# Tuning a minibinder against a dehydratase small subunit

The target was the 3-isopropylmalate/(R)-2-methylmalate dehydratase small subunit: MKIRGRVWVLKDKDGKLISDIDTDMIFHNRYLAITDINEMGQYALDNLEGWEDFSRKAKKGDIIIAGENFGSGSSRQQAVDCFKALGIALIVAKSFGAIYKRNAINSALPIIEAKNIEEIDVVDGDEIEVDTETGLITNLKNGKKTYAKPFSSVQRDILEAGGLFEFAKKLEV

The starting design was an 83-residue minibinder: GLEERLVREAEAFYERNRDKFELQKRIARKAERNPGDEKVTEVYDMAVQALISMLQDVFEELFPDLEGPGAIARAFVEEFLRQ

The binder's first two helices lay against a largely hydrophobic target patch that included Val154, Leu164, Phe165, Ala168 and Leu171, bordered by charged Asp157, Lys169 and Glu172. The second helix continued toward a more polar region, around the target's Arg102 and the loop holding Ser75. All structures and binding effects described here were computed, not measured.

## The hydrophobic patch and its rim

Round 1 put arginine in place of Leu23 and asparagine in place of Gln49. Leu23, on the binder's first helix, had touched the target's Ala168, Lys169 and Glu172, while Gln49, on the second, met target Arg102. Incorporating the pair was predicted to reduce affinity. Arg23 formed a salt bridge with Glu172 but sat near positively charged Lys169, and Asn49 lost touch with Arg102. Either could have hurt.

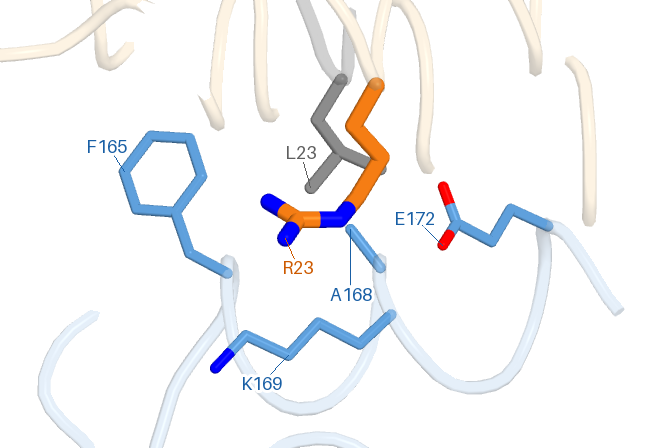
Arginine (orange) in place of Leu23 (gray), with target Phe165, Ala168, Lys169 and Glu172 in blue. Each close-up shows one of several predicted models, with close polar atoms joined by dashes; a bond that most other predictions lack is treated as absent in the text.

Round 2 returned to the starting design with phenylalanine in place of the same Leu23. Predicted binding worsened sharply. The ring reached target Lys169 and Glu172 but not Ala168, suggesting that shape mattered here as well as hydrophobicity.

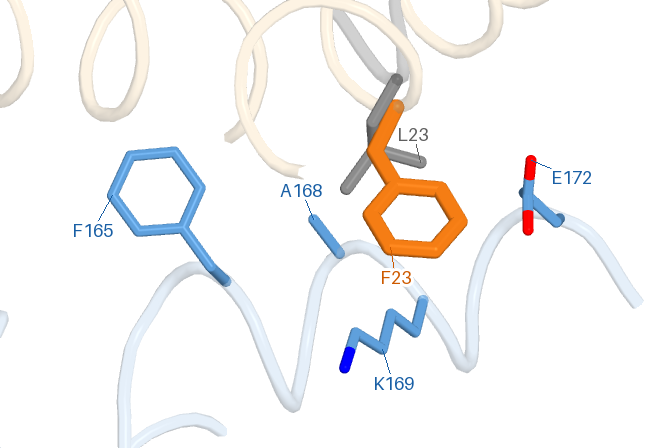
Phenylalanine in place of Leu23, with target Phe165, Ala168, Lys169 and Glu172.

Round 3 tried glutamate in place of Met46, which rested against target Val154, Ile158 and Leu164, and alanine in place of Glu79, a third-helix residue without stable target contacts. The modelled complex was likely looser than with the starting design. Glu46 paired with target Arg102 but left Val154 and Ile158, and binder Ser53 lost its hydrogen bond to Arg102. Trading hydrophobic packing for a charge was the probable cost.

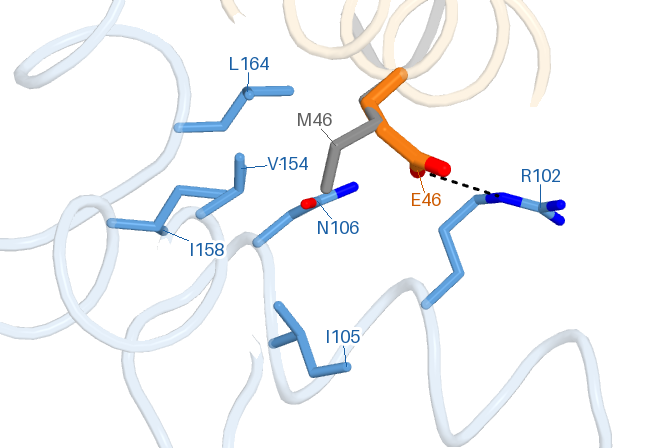
Glutamate in place of Met46, with target residues including Arg102, Val154, Ile158 and Leu164.

## Around the target's Arg102 and Ser75

Round 4 placed alanine at Glu11, off the interface on the first helix, and aspartate at Ser53, which hydrogen-bonded to target Arg102. The takeaway was that predicted binding improved, making this the best design so far. Asp53 formed a salt bridge with Arg102, while binder Asp57 went from hydrogen bonding to simple contact with target Ser75. The charge pair seemed the likelier cause, though neither mutation was tested alone.

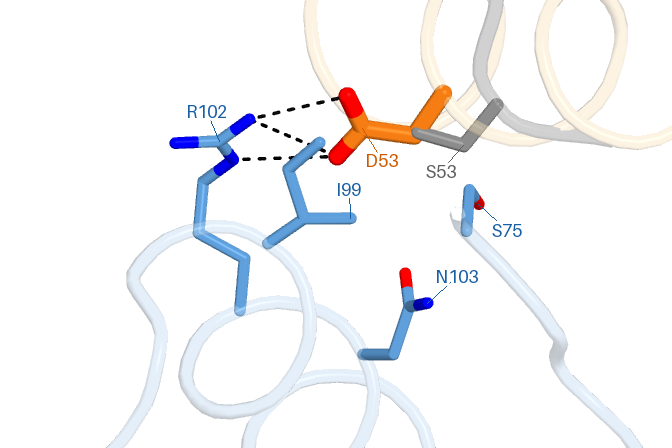
Aspartate in place of Ser53, with target Ser75, Ile99, Arg102 and Asn103.

Building on that design, round 5 used asparagine in place of Gln49, next to target Arg102, and aspartate in place of Glu60, which touched target Ser74 and hydrogen-bonded to the Ser75 backbone. The change was computed to be affinity-reducing. Both shortened side chains lost their hold on the target, perhaps for lack of reach.

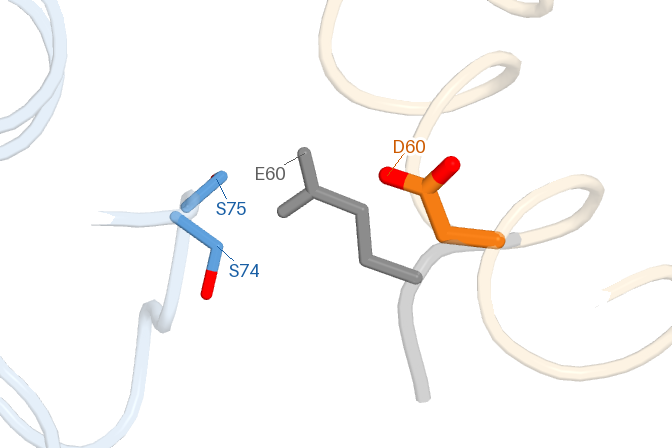
Aspartate in place of Glu60, with target Ser74 and Ser75.

## Along the target's C-terminal helices

Round 6 tested arginine in place of Leu23 alone, where leucine lay against target Ala168, Lys169 and Glu172. Incorporating it was predicted to reduce affinity greatly. The salt bridge to Glu172 reappeared, as did the proximity to Lys169, and binder Lys30 stopped leaning on target Leu171. The bridge apparently could not make up for a nearby like charge and the loss of leucine's hydrophobic fit.

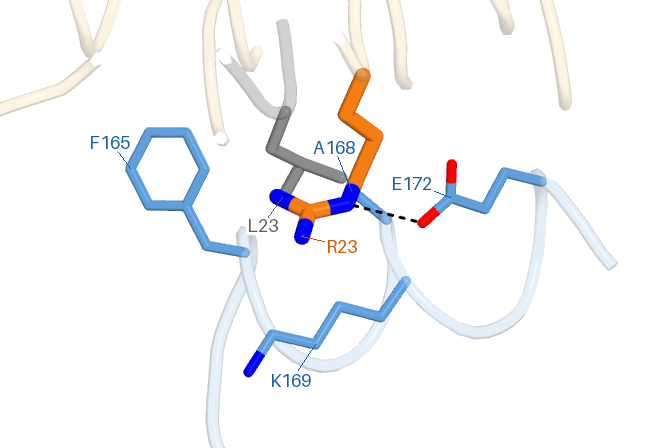
Arginine in place of Leu23, with target Phe165, Ala168, Lys169 and Glu172.

Round 7 changed the second helix, with threonine in place of Glu42, which touched target Val154, and tyrosine in place of Gln56, which grazed target Ile99. Predicted binding held, and neither mutation was kept. Thr42 only brushed Val154, while Tyr56 settled against target Ser75, so a small loss and gain may have cancelled.

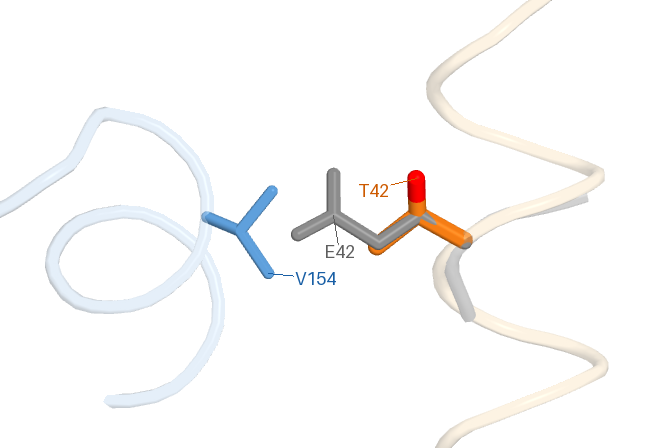
Threonine in place of Glu42, with target Val154.

Round 8 put alanine in place of Leu23, the neighbor of target Ala168, Lys169 and Glu172. The modelled complex was likely much looser than with the best design so far. Ala23 only skimmed the surface, and other contacts went too, including binder Arg26's salt bridge to Glu172. Leucine's bulk probably helped seat this stretch of helix.

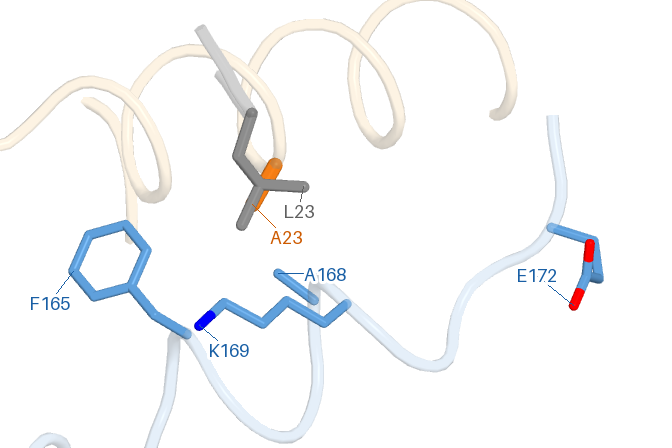
Alanine in place of Leu23, with target Phe165, Ala168, Lys169 and Glu172.

## Both ends of the binder's second helix

Round 9 introduced glutamine in place of Glu61, which scarcely reached target Leu32. The upshot was better predicted binding, and the mutation was carried forward. Gln61 nestled against Leu32 and hydrogen-bonded to target Gln78, while binder Asp57 bonded to the backbone of target Gln77. A neutral amide plausibly suited the nearby leucine better than a charge, and it can also donate hydrogen bonds.

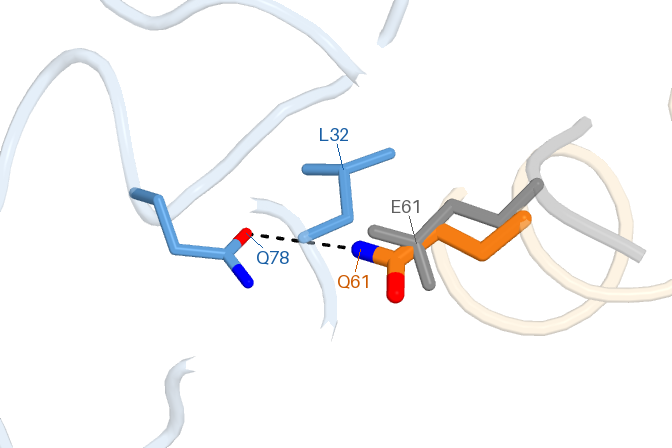
Glutamine in place of Glu61, with target Leu32 and Gln78.

Round 10 tried arginine in place of Thr41, which had no lasting contact with the target. The variant was affinity-neutral in the prediction and was set aside. Arg41 found no partner either, which probably explained the result.

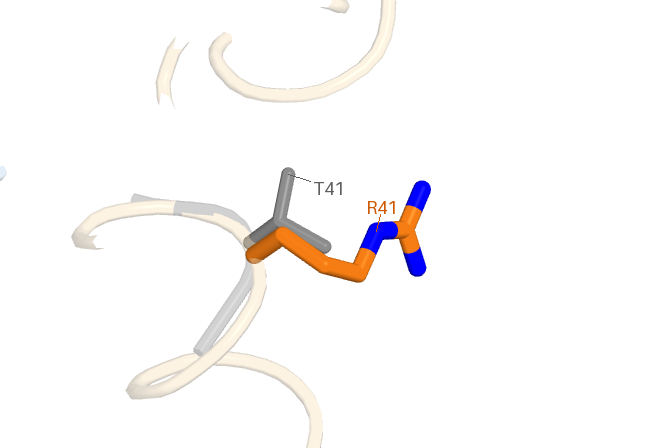
Arginine in place of Thr41, with no target residue close enough to draw.

Round 11 put alanine in place of Tyr44, also without a stable target contact. Incorporating it was predicted to boost affinity, and it joined the best design so far. Ala44 stayed clear of the target as well. Elsewhere, binder Leu23 met target Phe165 and binder Lys39 hydrogen-bonded to target Ser153, while Lys30 and Lys39 lost packing against target Leu171. These shifts did not clearly explain the gain.

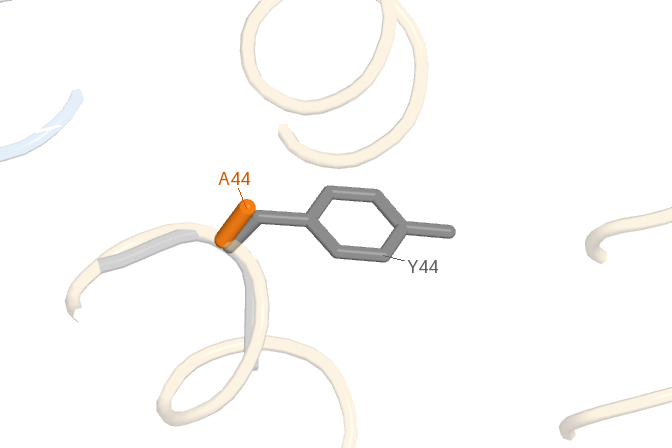
Alanine in place of Tyr44, with no target residue close enough to draw.

## The outer edges of the interface

Round 12 used isoleucine in place of Lys30, a first-helix residue that touched target Glu172 and hydrogen-bonded to the backbone of Leu171 and Val173. Computed binding held, and lysine stayed. Ile30 retained only the Glu172 contact, suggesting that those hydrogen bonds added little.

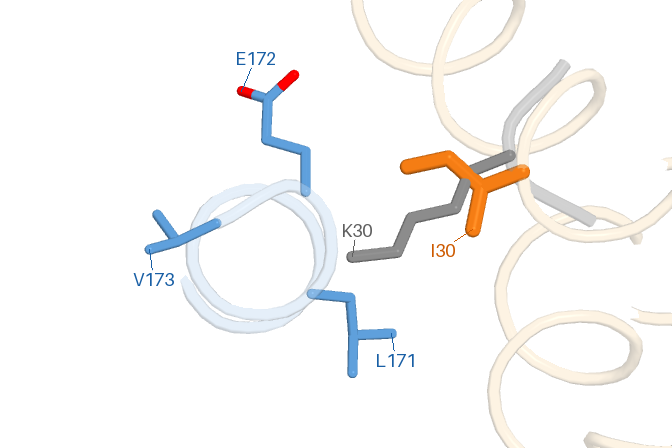
Isoleucine in place of Lys30, with target Leu171, Glu172 and Val173.

Round 13 combined leucine in place of Asp57 with phenylalanine in place of Gln61. Asp57 had touched target Ser75 and Arg76 and bonded to the Gln77 backbone, while Gln61 engaged target Leu32 and Gln78. The predicted complex was likely looser than with the best design so far. Leu57 kept only Ser75, and Phe61 had no stable partner. Neither side chain could replace the lost hydrogen bonds, a likely drawback on this polar surface.

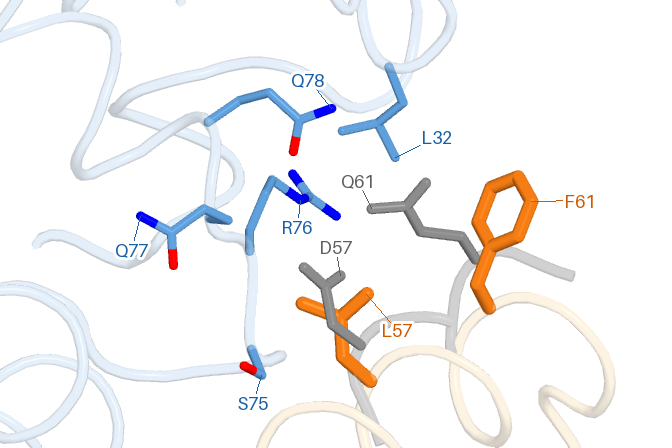
Leucine in place of Asp57 and phenylalanine in place of Gln61, with target Leu32, Ser75, Arg76, Gln77 and Gln78.

## Around the target's Ala168

Round 14 put isoleucine in place of Val43, which faced target Phe167, Ala168 and Leu171 from the second helix. The takeaway was that predicted binding held steady, so valine remained. Ile43 also reached target Leu164, but binder Lys39 lost its bond to target Ser153. There seemed to be room for the extra carbon, with no net benefit.

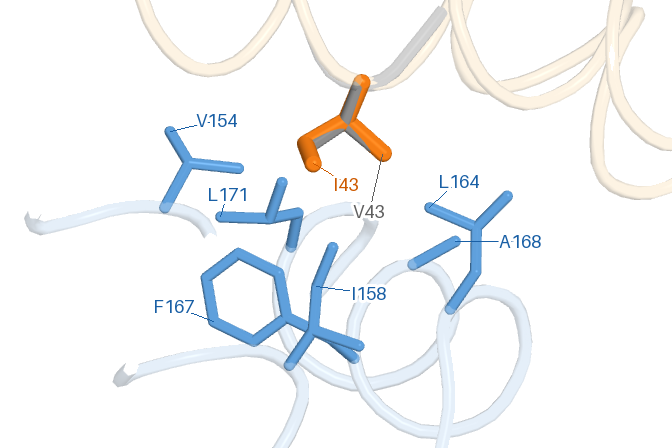
Isoleucine in place of Val43, with target residues including Leu164, Phe167, Ala168 and Leu171.

Round 15 revisited phenylalanine in place of Leu23, which by now touched target Phe165, Ala168, Lys169 and Glu172. The change was computed to be strongly affinity-reducing. Phe23 gave up Phe165 and Ala168, again suggesting that a rigid ring could not fit where leucine did.

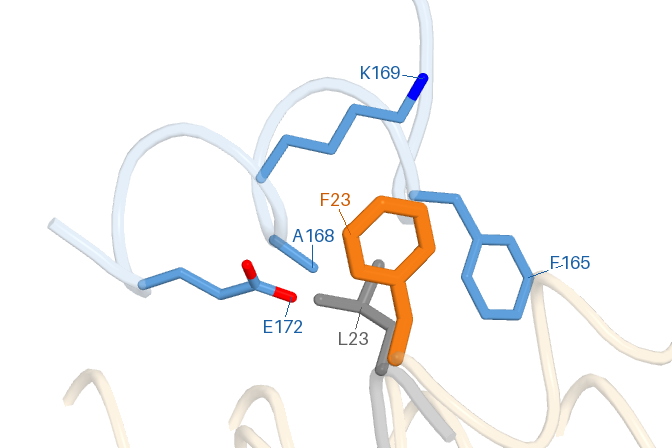
Phenylalanine in place of Leu23, with target Phe165, Ala168, Lys169 and Glu172.

Round 16 paired valine in place of Ile27, which lay against target Ala168, Leu171 and Glu172, with aspartate in place of Glu60, which engaged target Ser74 and Ser75. Incorporating both was predicted to leave affinity about the same, and neither was kept. Val27 touched only Ala168, but Asp60 retained Ser74 and the Ser75 backbone bond. Unlike in round 5, the shorter acid reached the loop, which may have helped.

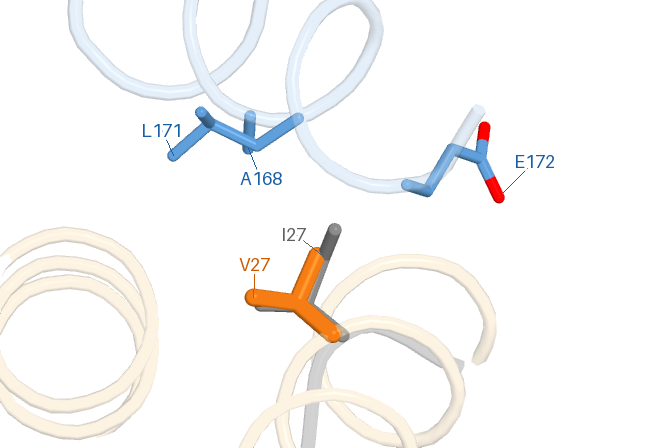
Valine in place of Ile27, with target Ala168, Leu171 and Glu172.

## The whole interface

The best design overall came from round 11: GLEERLVREAAAFYERNRDKFELQKRIARKAERNPGDEKVTEVADMAVQALIDMLQDVFEQLFPDLEGPGAIARAFVEEFLRQ

It carried alanine in place of Glu11 and Tyr44, aspartate in place of Ser53 and glutamine in place of Glu61, and was predicted to bind far better than the start.

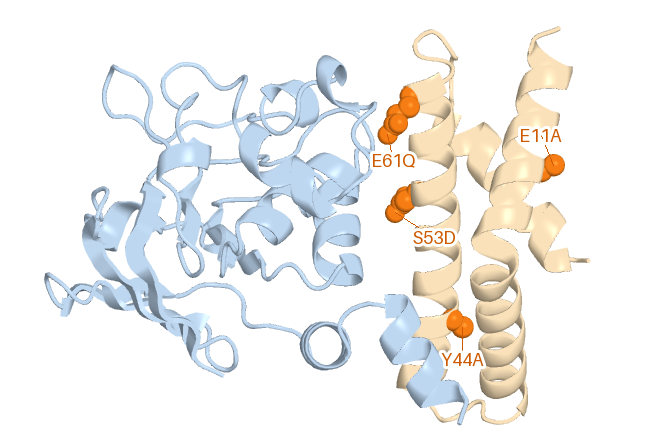
The final complex, with the target pale blue, the binder pale orange and side chains that differ from the start as orange spheres.

On the target's hydrophobic patch, the predictions favored well-fitted nonpolar side chains. Binder Leu23 was the clearest case, since arginine, phenylalanine and alanine each fared far worse. Met46 appeared worth keeping, and position 43 accepted valine or isoleucine. Binder Ala47, Ala50 and Leu51 covered target Phe165 but were never varied.

On the polar side, the predictions favored Gln61 beside target Leu32 and Gln78. With less certainty, because the mutations came in pairs, they also favored Asp53 and Gln49 facing target Arg102, and Asp57 by the target's Ser75 loop. Binder positions 30 and 41 tolerated the changes tried, and alanine beat tyrosine at 44 for unclear reasons. The predictions argued against disturbing Leu23, putting a charge at 46, or making 57 and 61 hydrophobic together.